The target is SarV, an HTH-type transcriptional regulator from Staphylococcus aureus.

Target sequence: MSNKVQRFIEAERELSQLKHWLKTTHKISIEEFVVLFKVYEAEKISGKELRDTLHFEMLWDTSKIDVIIRKIYKKELISKLRSETDERQVFYFYSTSQKKLLDKITKEIEVLSVTN

Starting antibody Fv, numbered sequentially along each chain: VH: QVQLVQSGAEVKKPGASVKVSCKGSGYTFTNYSIHWVRQAPGQRLEWIGEINTNNGNTKYNQKFKGRVTLTVDISASTAYMELSSLRSEDTAVYYCARARAYSSGIGFQIWGQGTLVTVSS VL: DVVMTQSPLSLPVTPGEPASISCRSSQSVQNIYGQNFLNWYLQKPGQSPQLLIYGASFQYSGVPDRFSGSGSGTDFTLKISRVEAEDVGVYYCMQVLQLPPTFGQGTKVEIK

All structures and binding outcomes here are computed predictions, not measurements.

Trial 1. VH Tyr32 hydrogen-bonds to the backbone of target Glu41, and VH Ile106 rests against target Thr53, Phe56 and Glu57. What does VH Y32H/I106N do?

Result: Predicted affinity is about the same, and the starting design remains the parent sequence. VH His32 keeps the backbone bond, VH Asn106 hydrogen-bonds to target Glu57, and VH Arg100 gains a salt bridge to target Glu41. The polar gains may offset the lost packing.

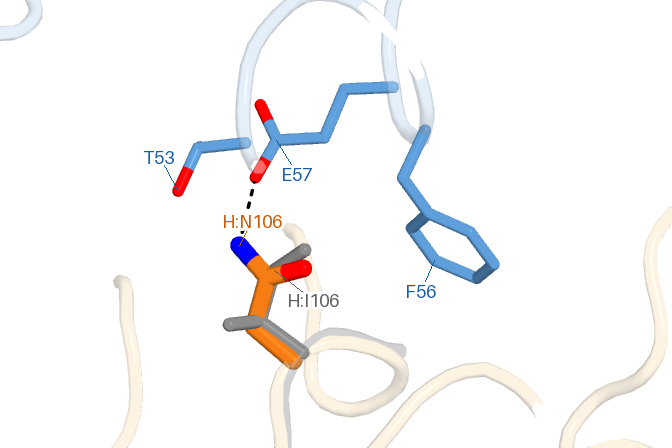
VH I106N beside target Thr53, Phe56 and Glu57, with the old side chain gray, the new one orange and target residues blue. Throughout, dashed lines are the polar contacts of just the one model drawn; the text counts only contacts that most of the models share.

Trial 2. VH Asn31 bonds to the backbone of target Glu41, while VL Gln35 bonds to that of target Phe56 and touches Leu59. How does VH N31Y with VL Q35M fare?

Result: The pair is computed to be neutral and is not kept. VH Tyr31 lies against target Phe37, Tyr40 and Glu41, hydrogen-bonding to Tyr40, and VL Met35 contacts target Phe56 and Leu59. Broader packing seems to compensate for the missing backbone bonds.

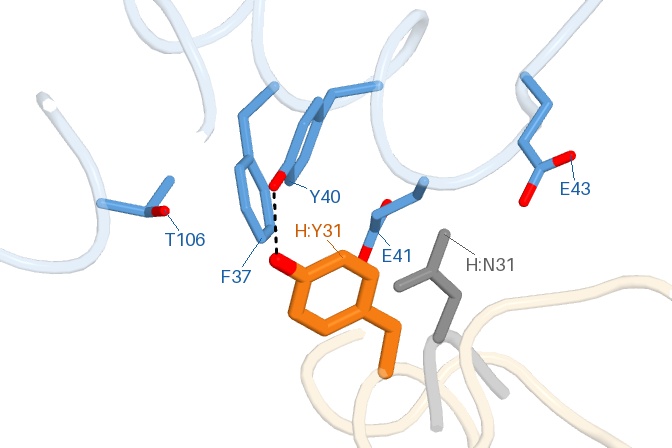
VH N31Y near target Phe37, Tyr40, Glu41 and Glu43.

Trial 3. What about VH N31V with VL N36K, where VH Asn31 bonds to the target Glu41 backbone and VL Asn36 only grazes target Phe56?

Result: This is expected to enhance affinity slightly and becomes the parent sequence. VH Val31 packs against target Glu41, and VL Lys36 stays peripheral. VH Arg100 gains salt bridges to target Glu41 and Glu57, though hydrogen bonds to target Glu43 and Lys48 disappear. Added positive charge may suit this acidic surface, but neither mutation is tested alone.

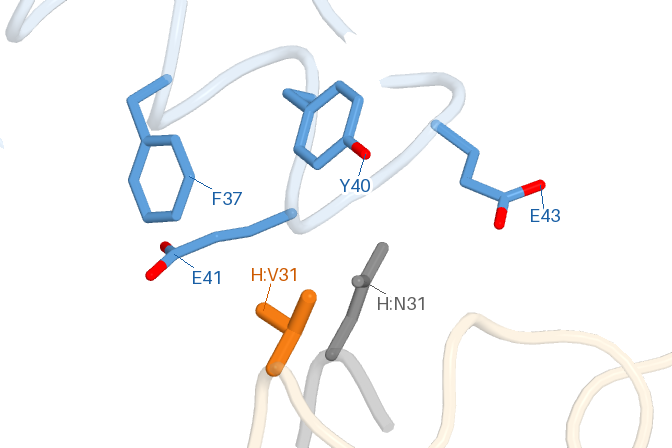
VH N31V with target Phe37, Tyr40, Glu41 and Glu43.

Trial 4. VH Ile106 contacts target Phe56 and Glu57, and VL Tyr60 brushes target Glu49. What follows from VH I106Y with VL Y60A?

Result: The change is computed to be unfavorable and is dropped. VH Tyr106 hydrogen-bonds to target Glu57 and the Thr53 backbone, while VL Ala60 makes no consistent contact. VH Arg100 trades its salt bridges with target Glu41 and Glu57 for pairing with Glu49, so the bulky ring may be disturbing its neighbors.

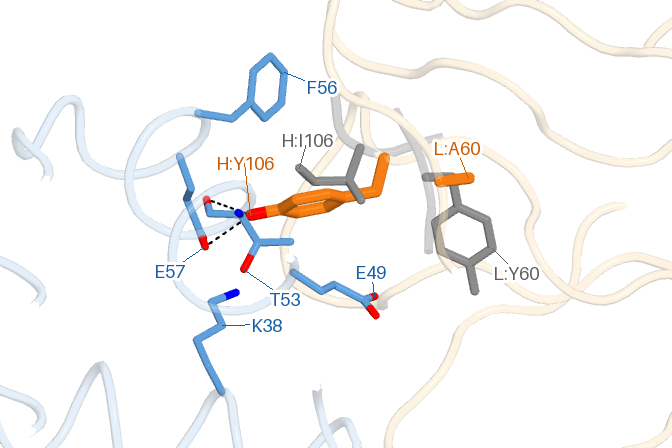
VH I106Y and VL Y60A among target Lys38, Glu49, Thr53, Phe56 and Glu57.

Trial 5. VH Tyr32 bonds to and leans on target Glu41, and VL Gln35 reaches the target Phe56 backbone and Leu59. What happens with VH Y32H and VL Q35N?

Result: The pair is expected to reduce affinity greatly, so the parent sequence stays. The antibody cannot be placed reliably, leaving no contacts to interpret. Since VH His32 is tolerated in trial 1, suspicion falls on the shorter reach of VL Asn35, or on the combination.

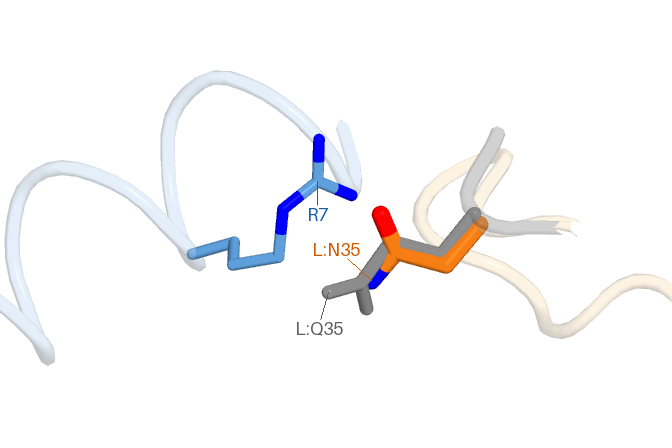
VL Q35N and target Arg7, with the old binder overlaid on the new pose.

Trial 6. With VH Tyr32 against target Glu41 and VH Ile106 against target Phe56 and Glu57, how does VH Y32H/I106K compare?

Result: It is computed to be slightly unfavorable and is set aside. VH Lys106 forms a salt bridge to target Glu49 and a hydrogen bond to Thr53. VH His32 retains the backbone bond to target Glu41 but loses the packing. That loss, or the cost of partly burying a charge, may outweigh the gains.

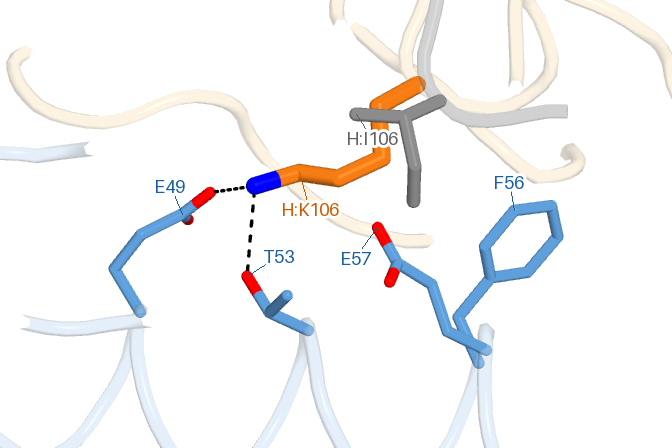
VH I106K near target Glu49, Thr53, Phe56 and Glu57.

Trial 7. VL Tyr54, a framework residue, bonds to the target Thr53 backbone and contacts Phe56, while VL Phe58 covers target Asp52, His55 and Phe56. What does VL Y54N/F58V do?

Result: These mutations are computed to be strongly unfavorable and are discarded. No dependable binding arrangement emerges. The aromatic rings probably form a seat for target Phe56 that smaller side chains cannot supply, although their separate contributions are unknown.

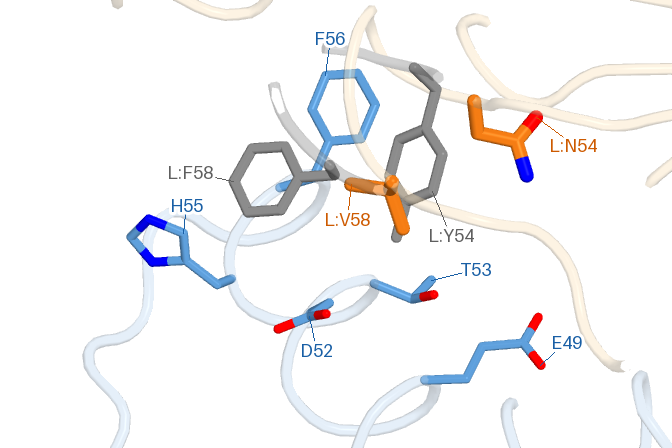
VL Y54N/F58V with target Glu49, Asp52, Thr53, His55 and Phe56.

Trial 8. VH Arg100 pairs with target Glu41 and Glu57 near the like-charged Lys38, and VH Ile106 touches target Phe56 and Glu57. What is the effect of VH R100K/I106H?

Result: Affinity is expected to stay about level, and the parent sequence is unchanged. VH Lys100 keeps the salt bridge to target Glu41, and VH His106 packs where isoleucine did. Preserving the charge and the packing appears sufficient here.

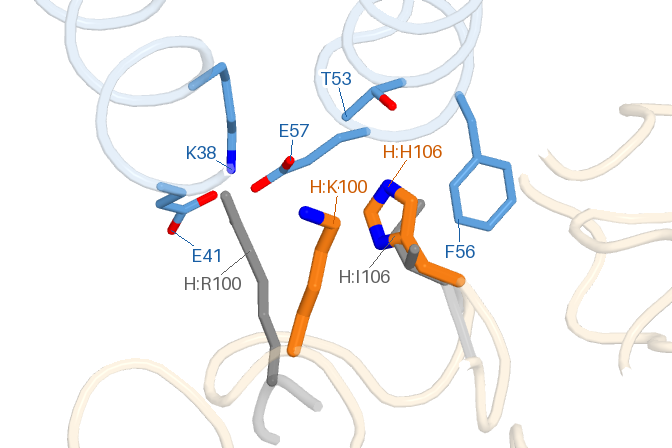
VH R100K/I106H beside target Lys38, Glu41, Thr53, Phe56 and Glu57.

Trial 9. What if VH R100N and VL Y54I replace the arginine bridging target Glu41 and Glu57 and the tyrosine resting on target Thr53 and Phe56?

Result: The pair is expected to reduce affinity sharply and is not adopted. The modelled complex is too uncertain to read. As in trial 7, VL Tyr54 is gone, which suggests that it matters, but the lost positive charge could also contribute.

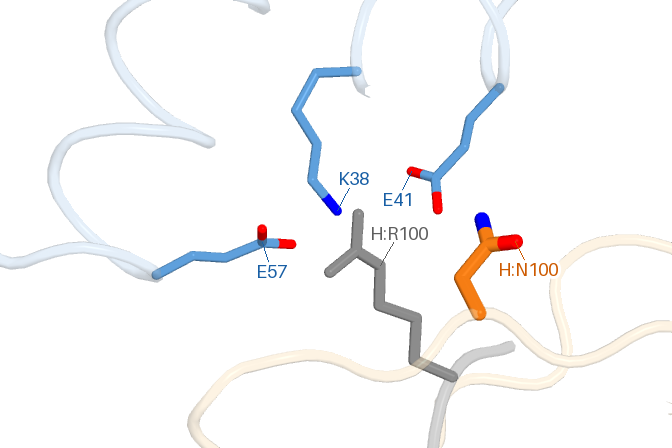
VH R100N near target Lys38, Glu41 and Glu57.

Trial 10. VH Val31 leans on target Glu41, and VH Ile106 on target Phe56 and Glu57. How does VH V31N/I106T fare?

Result: It is computed to be favorable, and both mutations enter the parent sequence. The restored VH Asn31 bonds to the target Glu41 backbone, while VH Thr106 keeps isoleucine's partners. Hydrogen bonds return between VH Thr28 and target Glu43, and between the VL Gln59 backbone and target Lys48. Asparagine may anchor its loop, and the smaller, polar threonine may sit more comfortably beside a glutamate.

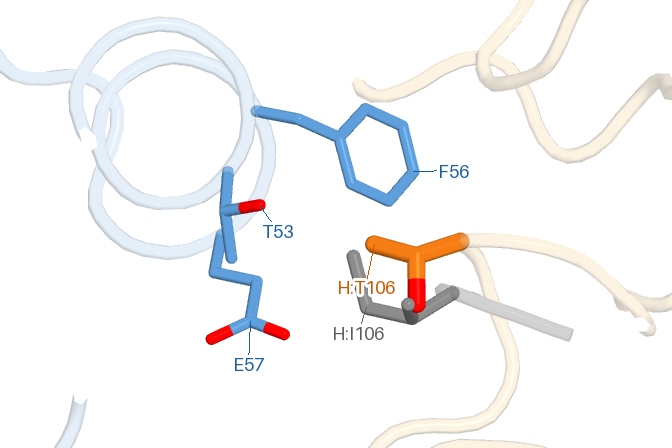
VH I106T with target Thr53, Phe56 and Glu57.

Trial 11. VH Tyr27 skims target Glu43, and VH Asn31 bonds to and packs against target Glu41. What comes of VH Y27K/N31V?

Result: This is expected to reduce affinity, so the parent sequence stands. VH Lys27 scarcely reaches target Glu43, and VH Val31 offers packing alone. VH Thr28 shifts from target Glu43 toward Tyr40 and Glu41. It also releases Glu43 in trials 2 and 3, suggesting that VH Asn31 helps position it.

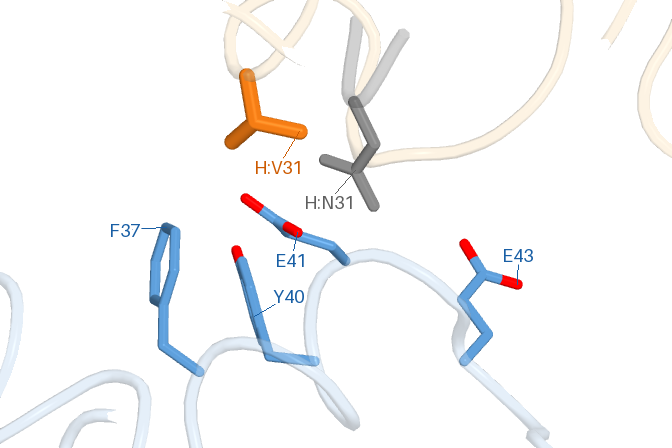
VH N31V among target Phe37, Tyr40, Glu41 and Glu43.

Trial 12. What about VH Y27N/T106I, given that VH Tyr27 hardly meets target Glu43 and VH Thr106 contacts target Phe56 and Glu57?

Result: Computed to be unfavorable, the pair is left behind. VH Asn27 remains marginal, and VH Ile106 adds contact with target Thr53. However, VH Thr28 and VH Asn31 lose their bonds to target Glu43 and Glu41. VH Tyr27 may support the shape of CDR-H1, or threonine may be the better fit at VH 106.

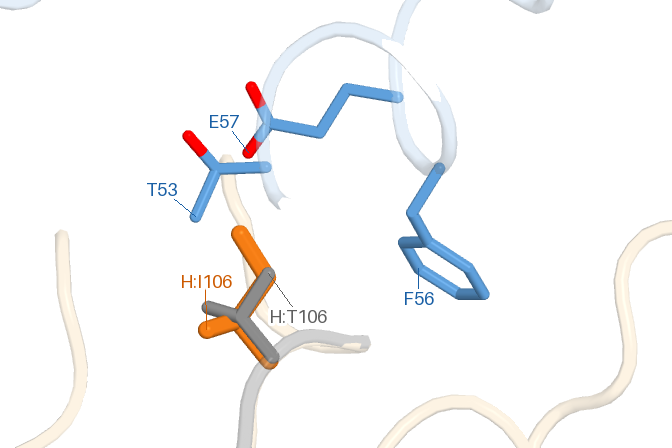
VH T106I beside target Thr53, Phe56 and Glu57.

Trial 13. VH Tyr32 now only brushes target Glu41 and Ala42, while VH Arg100 pairs with target Glu41 and Glu57 and touches Thr53. What does VH Y32H/R100P do?

Result: It is expected to reduce affinity slightly and is not retained. VH Pro100 forfeits the salt bridges, VH His32 bonds to the target Glu41 backbone, and VL Tyr54 gains contacts with target Asp52 and Thr53. The small penalty suggests that the charge is helpful but dispensable, pointing further toward VL Tyr54 in trial 9.

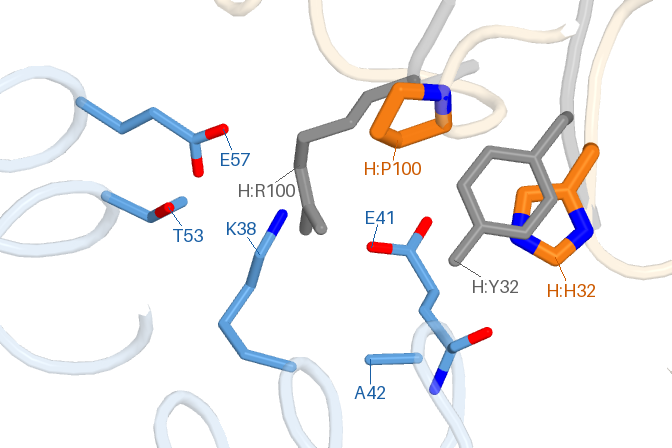
VH Y32H/R100P near target Lys38, Glu41, Ala42, Thr53 and Glu57.

Trial 14. VH Thr106 rests on target Phe56 and Glu57, and VL Gln35 bonds to their backbones while touching target Leu59. How does VH T106L with VL Q35I compare?

Result: The combination is computed to be unfavorable and is dropped. VH Leu106 contacts target Thr53 and Phe56, and VL Ile35 contacts target Phe56 and Leu59 without the backbone bonds. VL Phe37 also loses its packing against target Phe56. Hydrophobic contact apparently fails to replace the polar fit here.

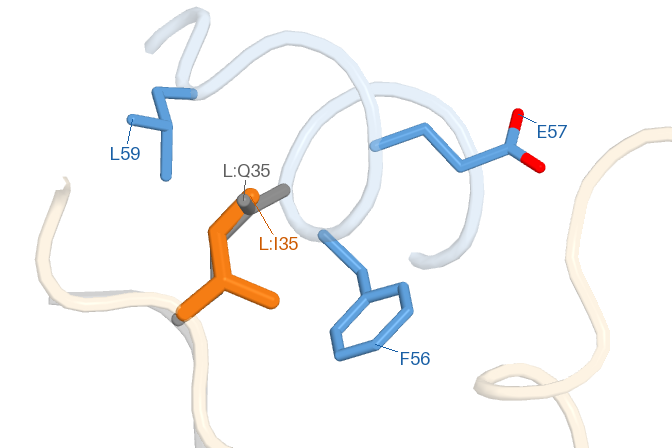
VL Q35I with target Phe56, Glu57 and Leu59.

Trial 15. VH Tyr32 lies at the fringe of target Glu41 and Ala42, and VL Lys36 at the fringe of target Phe56. What follows from VH Y32H with VL K36N?

Result: These mutations are expected to reduce affinity, and neither is kept. VH His32 takes over the target Glu41 backbone bond from VH Asn31. VL Asn36 stays peripheral, but VL Gln35 loses its bond to target Glu57 and VL Phe37 its contact with target Phe56. The lysine may help indirectly, through charge or loop shape.

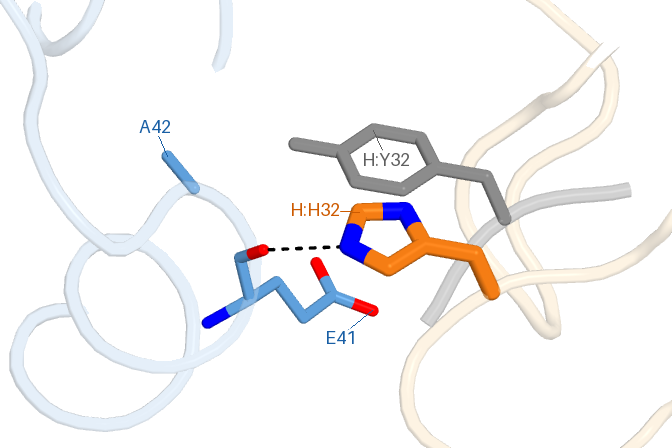
VH Y32H beside target Glu41 and Ala42.

Trial 16. VH Thr106 meets target Phe56 and Glu57, and VL Phe58 lies across target Asp52, His55 and Phe56. What happens with VH T106K and VL F58H?

Result: The pair is computed to be highly unfavorable, leaving the parent sequence in place. There is no trustworthy pose to inspect. Lysine at VH 106 accompanies only a slight penalty in trial 6, so the smaller, more polar ring at VL 58 is the likelier cause.

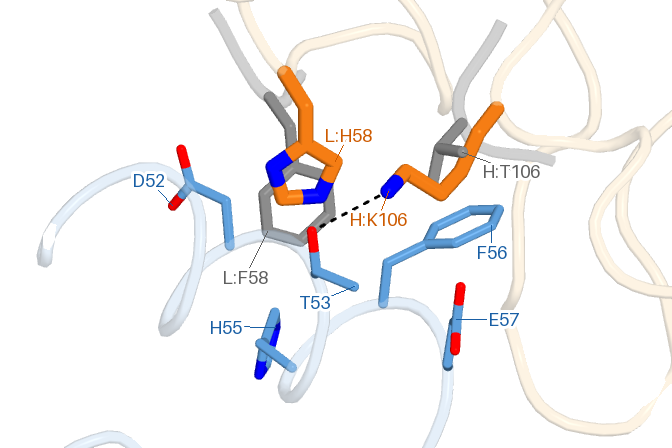
VH T106K and VL F58H among target Asp52, Thr53, His55, Phe56 and Glu57.

Trial 17. VL Tyr33 grazes target Leu59, which VL Gln35 contacts while bonding to the target Phe56 and Glu57 backbones. What is the effect of VL Y33F/Q35R?

Result: The change is expected to reduce affinity and is not carried forward. VL Phe33 remains marginal. VL Arg35 keeps glutamine's contacts except the bond to target Glu57, and VL Phe37 slips off target Phe56. An amide may match this stretch of backbone better than a longer, charged group.

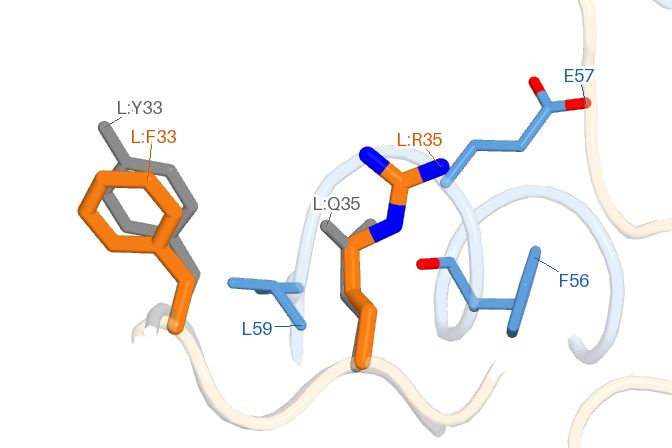
VL Y33F/Q35R near target Phe56, Glu57 and Leu59.

Trial 18. VH Tyr32 makes faint contact with target Glu41 and Ala42, and the VL Gln59 backbone bonds to target Lys48. How does VH Y32W with VL Q59M fare?

Result: The pair is expected to enhance affinity slightly and joins the parent sequence. VH Trp32 bonds to the target Glu41 backbone and packs against Ala42, while VL Met59 preserves the main-chain bond to target Lys48. The larger ring plausibly closes a gap, though the methionine may also contribute.

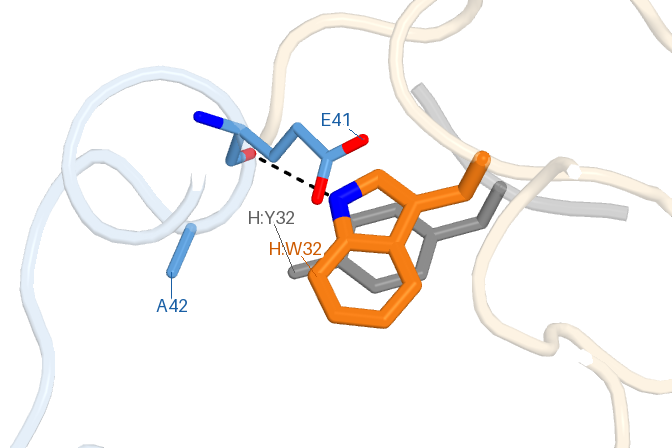
VH Y32W with target Glu41 and Ala42.

Which design is best overall?

It carries VH Y32W/I106T and VL N36K/Q59M. It is computed to be far more favorable than the start, with moderate confidence in the predicted interface.

Final sequence: VH: QVQLVQSGAEVKKPGASVKVSCKGSGYTFTNWSIHWVRQAPGQRLEWIGEINTNNGNTKYNQKFKGRVTLTVDISASTAYMELSSLRSEDTAVYYCARARAYSSGTGFQIWGQGTLVTVSS VL: DVVMTQSPLSLPVTPGEPASISCRSSQSVQNIYGQKFLNWYLQKPGQSPQLLIYGASFMYSGVPDRFSGSGSGTDFTLKISRVEAEDVGVYYCMQVLQLPPTFGQGTKVEIK

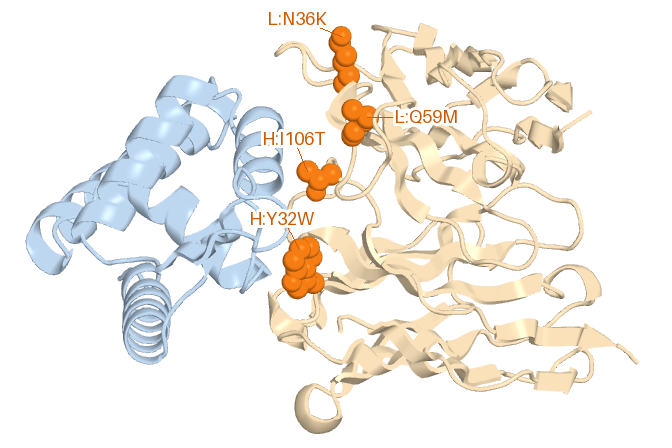
The whole final complex, with the target pale blue, the binder pale orange and side chains that differ from the start as orange spheres.

What does SarV want from a binder?

The predictions favor an aromatic seat for target Phe56, built from VL Phe37, VL Tyr54 and VL Phe58. Beside it, they favor a small, polar threonine at VH 106 and a glutamine at VL 35 that reaches the target backbone, although methionine is tolerated there in one pairing.

Around target Glu41 to Glu43, they favor hydrogen bonds from VH Thr28, VH Asn31 and VH Trp32. Positive charge at VH 100 and VL 36 appears to suit the acidic surface, but variants adding it at VH 27, VH 106 or VL 35 are computed to be unfavorable.

The predictions argue most strongly against replacing VL Tyr54 or VL Phe58 or shortening VL Gln35 to asparagine, and more mildly against replacing VH Tyr27. Because the mutations come in pairs, each single-position preference remains an inference.